# Mutations in an antibody Fv against a bacterial cytosolic protein

The Fv covered a surface of a bacterial cytosolic protein where a strand and a histidine-bearing loop met neighbouring helices. This surface combined acidic side chains, exposed glycine backbone and a small hydrophobic patch.

Target sequence: MGIFNTLFSGSNEPKKEKNIQWLPLTTKTQLDDIQSKSLTKTQAIFKHSTRCGISRMVLKQFESDFNLNEDQIDLIFLDLLVYRDISNEIAERFQVMHESPQILIIRNGVVVAHSSHGGINDLDINKYI

Starting Fv: VH: QVQLQESGPGLVKPSETLSLTCTVSGFSVRYSSWHWVRQAPGKGLEWLGVIRKSGSTNYNTPFTSRLTISVDTSKNQFSLKLSSVTAADTAVYYCARAVSAYFLHWGQGTLVTVSS VL: EIVLTQSPDFQSVTPKEKVTITCRASQSVSYSLHWYQQKPDQSPKLLIKHADTLQSGIPSRFSGSGSGTDFTLTINSLEAEDAATYYCQQTYSLSRTFGQGTKLEIK

Co-folded model of the target and the binder:
């Protein structure tokens, strides 16, 4: 079902059910672990807020588009309503301005790509595995 | 170097389907989002829609009933079909690759004229 | 739907002048606004990304500013080759929107 063929239907193809394992980011010390793990496995931090008008739609589309497995990447979820202080630490540590929603791709201890808002759904995360 | 090239008939009759293909070289269609944009003569840029690496699509609202975007990974191409065309669909059609939101790579554009 | 309104629609300019083009969004797009240049019979070319970041290979006479709803593209010392149509684009939402364009011609 998920195999792309010579003529893949593009407009209203029924979506494959996704079972995404989100890892919650709830402490600043987890950022050290994330940086360390990024030496051998790509880490993606997704910042989400229900106060951001497009955040739900962007997250839903991201989940629908996601086609990697847990061996290839760790998906990490940051709730911005509760943990704005962690988002500020991310911005300072990685030198990437805070946005909502925002995704950051981390490899070798540094952010190698990031995107915000509707642009998140254009980011090619497969490029960073 | 990533290159995009539109191809297809330059003339389409009213009520028929406009069909275009964008051939991608220097990058795999499997790993990006691919967009179509058009520009009527003397007018501005109009975003039509996107197909993502999952095969999911989003279309600009006026086109949701007439537009289909698809990918052929074996040929490294993506395509546009716009049904039930009228003279208002006469435009230069561009394919584009989004890089972290903005359109960095564009095709050269192809004029499609809708006329009897 | 997010509507982008550019001003002016058209401007006749003299070389070496400072030129300012504005883009106003109908609602906040934060910094998710980009500027393109399109010369006659050519594809659009990215100039400015994320409101104020100059794309690689673009001359430093181009700059962008703004956030939220009000954005400006500036050409500090116009060159003849800058005669083109300029478009803003928002990528804040999943649907894309372009401004209507601003055409610059040399006097």
């Amino acid at each position: 079902m998920g195999i792309f063929n010579t003529l893949f239907s593009g407009s209203n193809e029924p979506k494959k059910e996704k079972n995404i394992q989100w890892l919650p980011l709830t402490t600043k010390t987890q950022l050290d672990d994330i940086q360390s793990k990024s030496l051998t496995k790509t880490q993606a931090i997704f910042k989400h807020s229900t106060r951001c008008g497009i955040s739900r739609m962007v997250l839903k589309q991201f989940e629908s588009d996601f086609n990697l497995n847990e061996d290839q990447i760790d998906l990490i979820f940051l709730d911005l309503l509760v943990y704005r202080d962690i988002s500020n630490e991310i911005a300072e540590r990685f030198q990437v301005m805070h946005e909502s929603p925002q995704i950051l791709i981390i490899r070798n201890g540094v952010v190698v790509a990031h995107s915000s808002h509707g642009g998140i759904n254009d980011l090619d995360i497969n490029k960073y595995i | 170097q990533v290159q995009l090239q539109e191809s297809g008939p330059g003339l389409v009759k009213p009520s028929e389907t406009l069909s275009l293909t964008c051939t991608v070289s220097g990058f795999s269609v499997r790993y990006s989002s691919w967009h179509w944009v058009r520009q009527a003569p003397g007018k501005g840029l109009e975003w039509l829609g996107v197909i993502r690496k999952s095969g999911s699509t989003n279309y600009n609202t006026p086109f949701t009933s007439r537009l289909t975007i698809s990918v052929d990974t074996s040929k490294n191409q993506f395509s546009l079909k716009l049904s039930s065309v009228t003279a208002a669909d006469t435009a230069v059609y561009y394919c584009a690759r989004a890089v972290s939101a903005y359109f960095l790579h564009w095709g050269q554009g192809t004029l499609v004229t809708v006329s009897s | 739907e997010i509507v982008l309104t550019q001003s002016p629609d058209f401007q006749s300019v003299t070389p070496k002048e400072k030129v300012t083009i504005t883009c106003r969004a109908s609602q906040s797009v934060s910094y998710s606004l980009h500027w393109y240049q399109q010369k006659p019979d050519q594809s659009p070319k990215l100039l400015i990304k994320h409101a104020d970041t100059l794309q690689s290979g673009i001359p430093s006479r181009f700059s962008g500013s703004g956030s939220g709803t009000d954005f400006t593209l500036t050409i500090n010392s116009l060159e003849a080759e800058d005669a083109a149509t300029y478009y803003c684009q928002q990528t804040y939402s999943l649907s894309r929107t372009f401004g209507q364009g601003t055409k610059l011609e040399i006097k």

All structures and binding changes described here were computational predictions, not experimental observations. Numbering is sequential along each chain, and residues without a heavy-chain or light-chain label are the target's.

## Round 1: heavy-chain Y59F + light-chain Y31H

Heavy-chain Y59 had no persistent target contact, while light-chain Y31, in CDR-L1, rested against M97. Predicted binding was greatly improved, and both mutations entered the parent sequence. The histidine kept the M97 contact and added a hydrogen bond to E99, whereas the phenylalanine remained uninvolved. That bond plausibly helped, although neither mutation was tested alone.

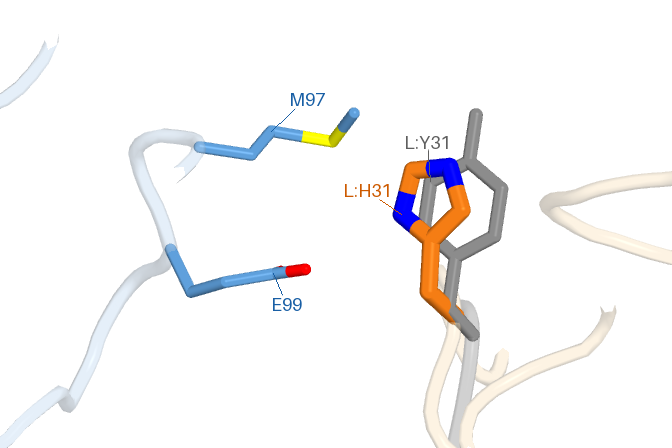
Light-chain Y31H near M97 and E99, with the old side chain gray, the new one orange and target residues blue. Only one of the repeated predictions is pictured each time, with dashes for its possible hydrogen bonds; only those that persist from model to model count as bonds in the text.

## Round 2: heavy-chain R52P

Heavy-chain R52, in CDR-H2, lay against Q61, D65 and N121 and formed a salt bridge with D65. The variant ranked far worse and could not be placed reliably. Proline lacks arginine's reach and charge, and may also have distorted the loop.

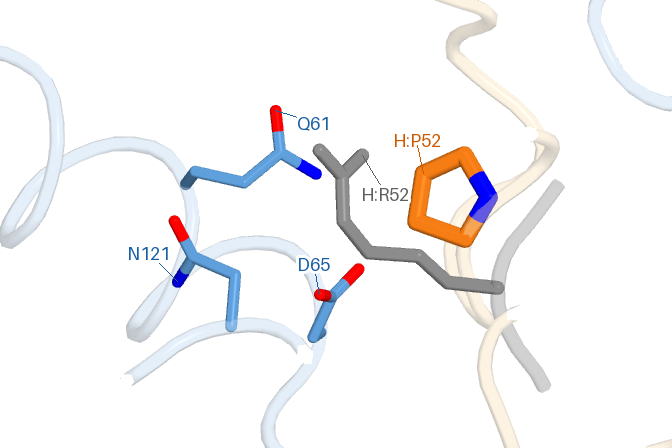
Heavy-chain R52P near target Q61, D65 and N121.

## Round 3: heavy-chain A98K + V99L

In CDR-H3, heavy-chain A98 touched D122, while heavy-chain V99 made no lasting contact. The predicted effect was strongly negative, and the binding geometry became uncertain. Lysine could in principle pair with D122, but perhaps lacked room; the leucine may also have contributed.

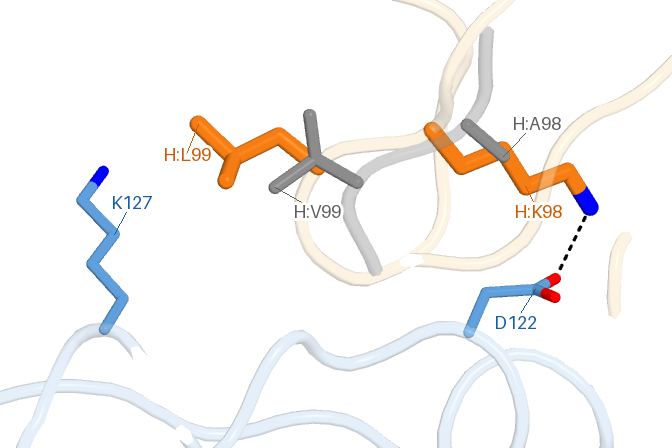
Heavy-chain A98K + V99L with target D122 and K127.

## Round 4: heavy-chain A101L

Heavy-chain A101, also in CDR-H3, only grazed G119 and D122. Leucine was predicted to impair binding severely. No dependable complex emerged, possibly because a bulky side chain could not fit so near the target helix.

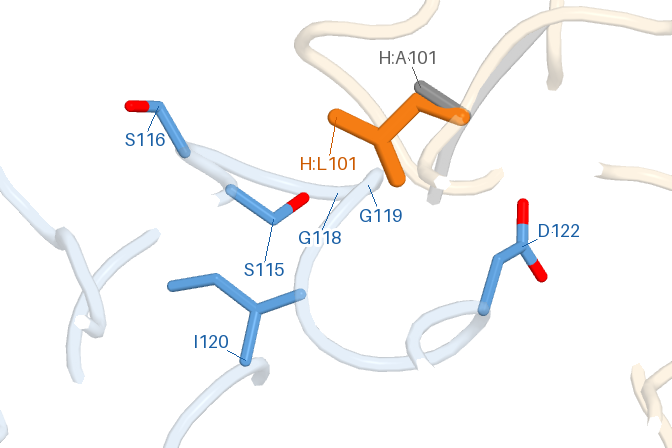
Heavy-chain A101L overlaid on the parent's pose, near target G119 and D122.

## Round 5: heavy-chain S100Q + light-chain Y92Q

Heavy-chain S100 made a backbone hydrogen bond to S115. Light-chain Y92, in CDR-L3, packed against I54 and H117 and bonded backbone to backbone with G118. Predicted binding was sharply reduced, leaving the Fv's placement unresolved. Loss of aromatic packing or crowding near S115 could have been responsible.

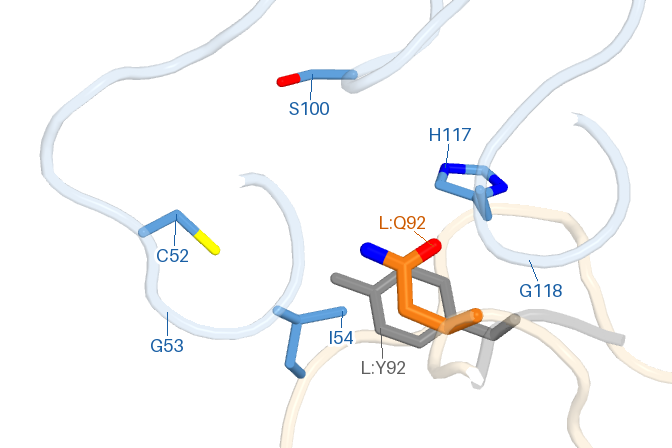
Light-chain Y92Q near target I54, H117 and G118.

## Round 6: heavy-chain A101G

This mutation removed the methyl group from heavy-chain A101, the residue skimming G119 and D122. The variant ranked better and became the parent sequence. The glycine backbone hydrogen-bonded to D122, while the backbone bond from heavy-chain S100 to S115 was lost. Together with the leucine result, this suggested that less bulk or more flexibility let the loop approach D122.

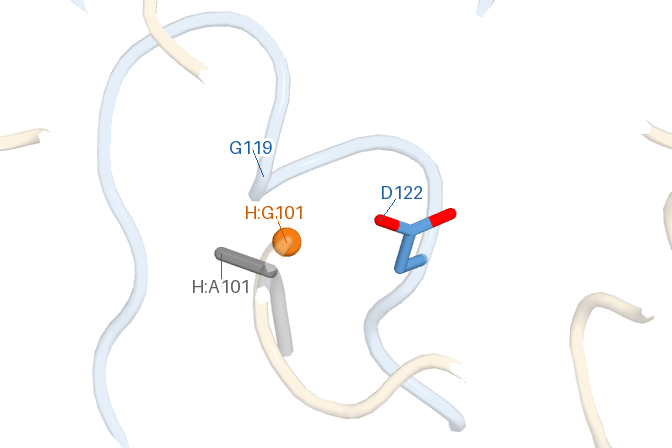
Heavy-chain A101G beside target G119 and D122.

## Round 7: light-chain T91S + S95T

In CDR-L3, light-chain T91 formed main-chain hydrogen bonds with G118 and G119, and light-chain S95 had no regular target partner. The predicted effect was positive, and both mutations were carried forward. Neither position changed its contacts, but light-chain L94 gained packing against V58. A subtle loop adjustment was plausible, though it could not be assigned to either mutation.

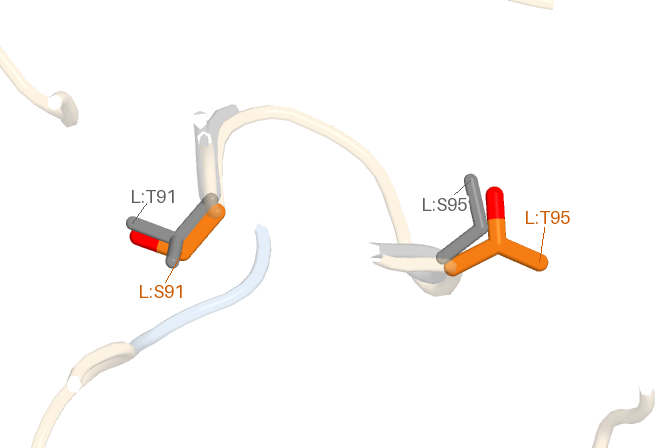
Light-chain T91S + S95T, with no target residue close enough to be drawn.

## Round 8: heavy-chain S100E + light-chain Y92F

In this parent sequence, heavy-chain S100 hydrogen-bonded to S115, and light-chain Y92 still engaged I54, H117 and G118. Predicted binding was reduced. Phenylalanine preserved the tyrosine's contacts, whereas glutamate touched S115 without bonding to it. The lost bond, or added negative charge near an acidic surface, seemed the likelier cause, though removing the tyrosine hydroxyl may also have mattered.

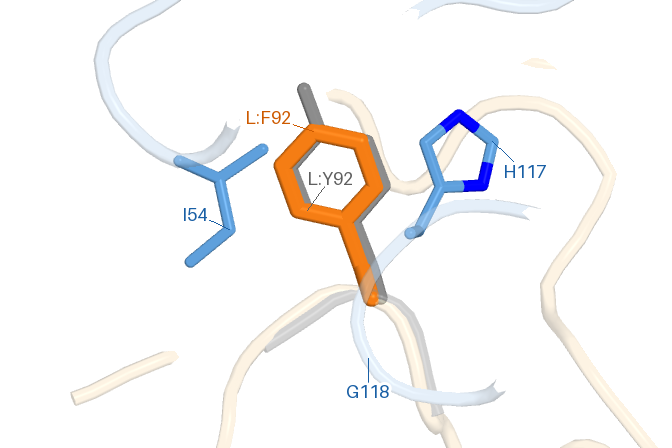
Light-chain Y92F with target I54, H117 and G118.

## Round 9: heavy-chain G101K + light-chain S30D

Heavy-chain G101 bonded through its backbone to D122, and light-chain S30 hydrogen-bonded to E99. The pair ranked much worse and yielded no trustworthy arrangement. Lysine may have crowded the helix, as suspected for leucine at this position, and aspartate may have repelled E99.

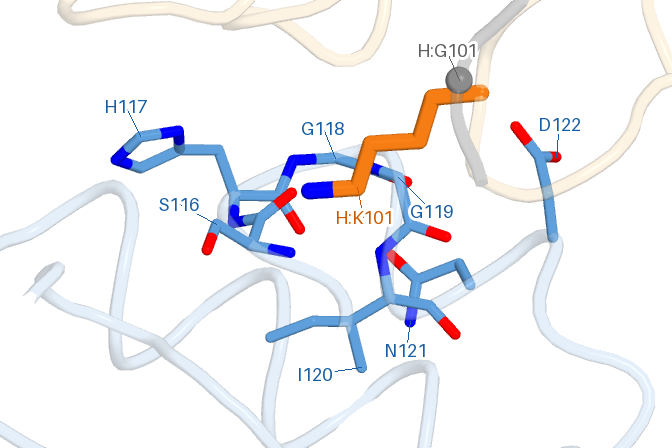
Heavy-chain G101K overlaid on the parent's pose, near target G118, G119 and D122.

## Round 10: heavy-chain R52K + light-chain L94S

Heavy-chain R52 now leaned on Q61, while light-chain L94 covered M57 and V58. These mutations were predicted to impair binding greatly. The lysine only brushed Q61 and D65, the serine hydrogen-bonded to Q61, and heavy-chain K53 gained packing and a backbone bond with D65. The new polar contacts apparently could not replace the packing of leucine and arginine.

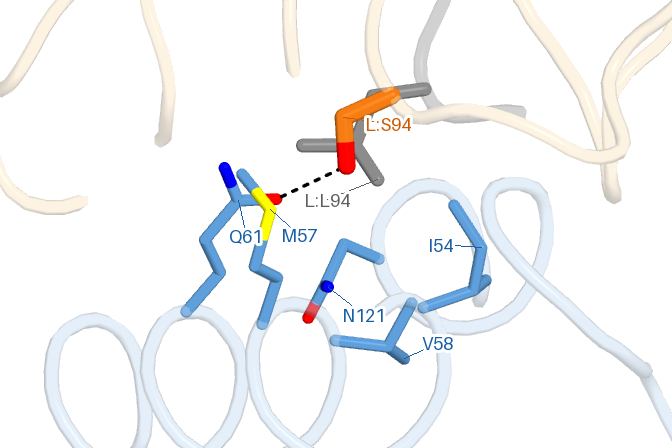
Light-chain L94S near target M57, V58 and Q61.

## Round 11: heavy-chain K53Y + light-chain R96L

Heavy-chain K53 hydrogen-bonded to the L123 backbone. Light-chain R96 bonded to the G118 backbone and formed a salt bridge with D122. Predicted binding was greatly reduced. The Fv adopted a different pose, with the tyrosine against H117, G118 and G119 and the leucine disengaged. Removing positive charges probably undermined the original fit to this acidic surface.

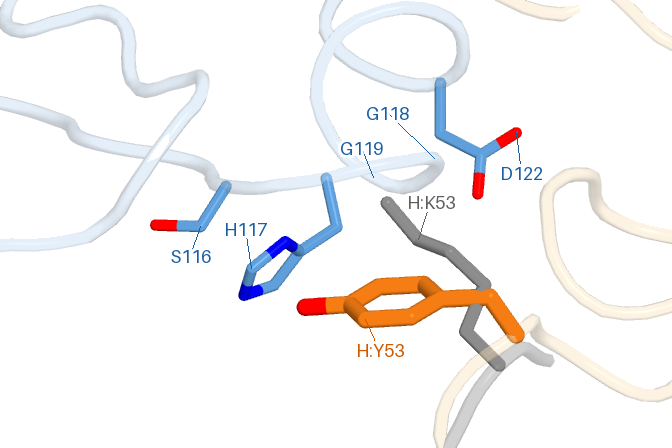
Heavy-chain K53Y near target H117, G118 and G119, with the parent overlaid on the new pose.

## Round 12: heavy-chain S100T + light-chain Y92H

Heavy-chain S100 bonded to S115, and the ring of light-chain Y92 spanned I54 and H117. The predicted effect was negative. Threonine contacted S115 without a hydrogen bond, despite its hydroxyl. Histidine retained H117 and the G118 backbone bond but lost I54. Either loss could have accounted for the decline.

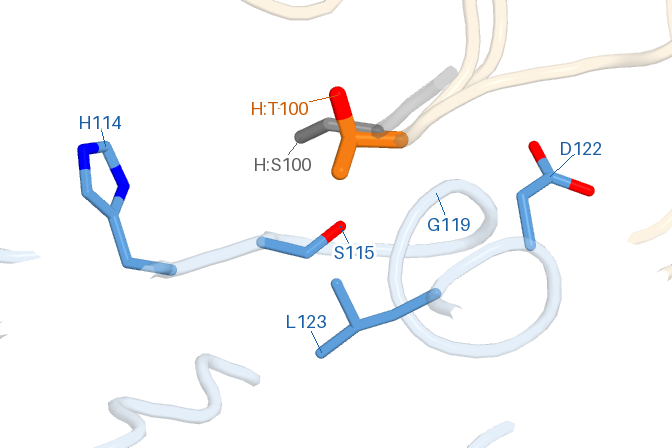
Heavy-chain S100T near target H114, S115 and D122.

## Round 13: light-chain S30R + Y92L

Light-chain S30 bonded to E99, while light-chain Y92 contacted I54, H117 and G118. The variant ranked worse. Yet arginine formed a salt bridge with E99 and touched H117, leucine kept the tyrosine's partners, and light-chain L94 additionally reached Q61. The contacts did not explain this result.

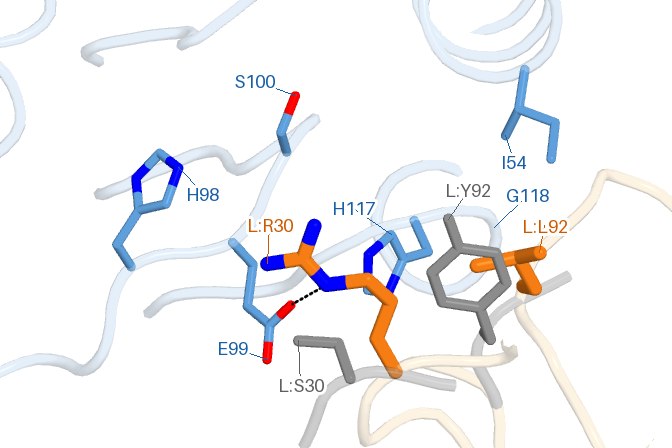
Light-chain S30R + Y92L near target I54, E99 and H117.

## Round 14: heavy-chain A98H + light-chain S32T

Heavy-chain A98 sat against D122, and light-chain S32 hydrogen-bonded to H117. The predicted effect was strongly negative, with no well-defined binding mode. Both mutations enlarged small interface residues, so crowding was a possible cause, as with heavy-chain A98K.

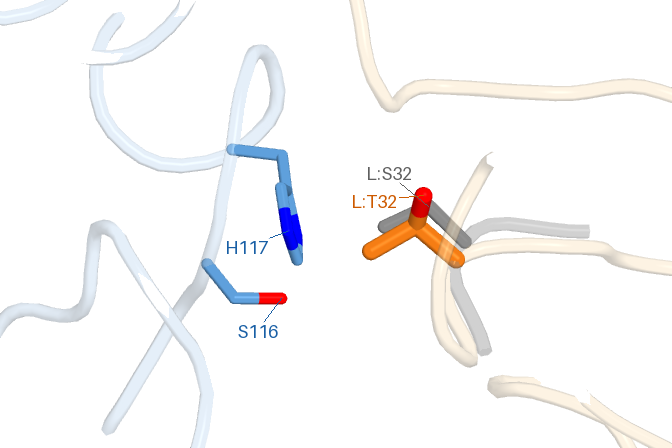
Light-chain S32T beside target S116 and H117.

## Round 15: light-chain L94K + R96H

Light-chain L94 lay over M57 and V58, while light-chain R96 engaged G118 and D122. Predicted binding was severely reduced, and the complex could not be modelled with confidence. Lysine presumably suited the hydrophobic patch poorly, and the shorter, mostly neutral histidine was unlikely to preserve the salt bridge.

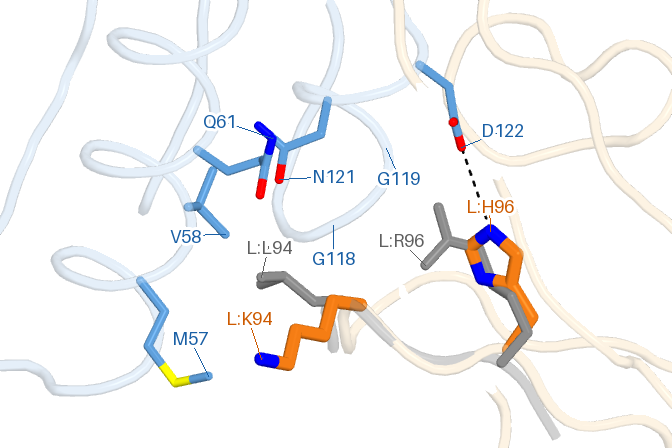
Light-chain L94K + R96H near target M57, V58, G118 and D122.

## Final sequence and target preferences

The best design, from round 7, combined heavy-chain Y59F + A101G with light-chain Y31H + T91S + S95T and ranked far better than the starting Fv.

Final Fv: VH: QVQLQESGPGLVKPSETLSLTCTVSGFSVRYSSWHWVRQAPGKGLEWLGVIRKSGSTNFNTPFTSRLTISVDTSKNQFSLKLSSVTAADTAVYYCARAVSGYFLHWGQGTLVTVSS VL: EIVLTQSPDFQSVTPKEKVTITCRASQSVSHSLHWYQQKPDQSPKLLIKHADTLQSGIPSRFSGSGSGTDFTLTINSLEAEDAATYYCQQSYSLTRTFGQGTKLEIK

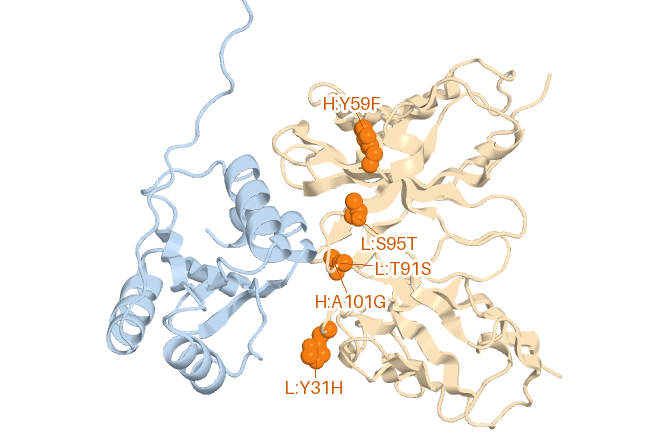
The final complex, with the target pale blue, the Fv pale orange and side chains differing from the start as orange spheres.

The predictions favored an interface centred on D122 and the nearby glycines. D122 paired with light-chain R96, hydrogen-bonded to heavy-chain S33 and G101, and touched heavy-chain A98. The backbone of light-chain S91 and Y92 engaged the G118–G119 segment. Close to this centre, small residues were preferred, most clearly glycine at heavy-chain 101.

Farther out, the favored design placed aromatic light-chain Y92 against I54 and H117, hydrophobic light-chain L94 over M57 and V58, and the long heavy-chain R52 along Q61. Compact polar residues supplied hydrogen bonds: light-chain S30 and H31 to E99, light-chain S32 to H117, and heavy-chain S54, S56 and S100 to D65, Q61 and S115, respectively.

Although most evidence came from paired mutations, the predictions argued against enlarging heavy-chain positions 98, 100 or 101, replacing light-chain Y92, making light-chain 94 polar or charged, and giving up the arginine at heavy-chain 52 or light-chain 96.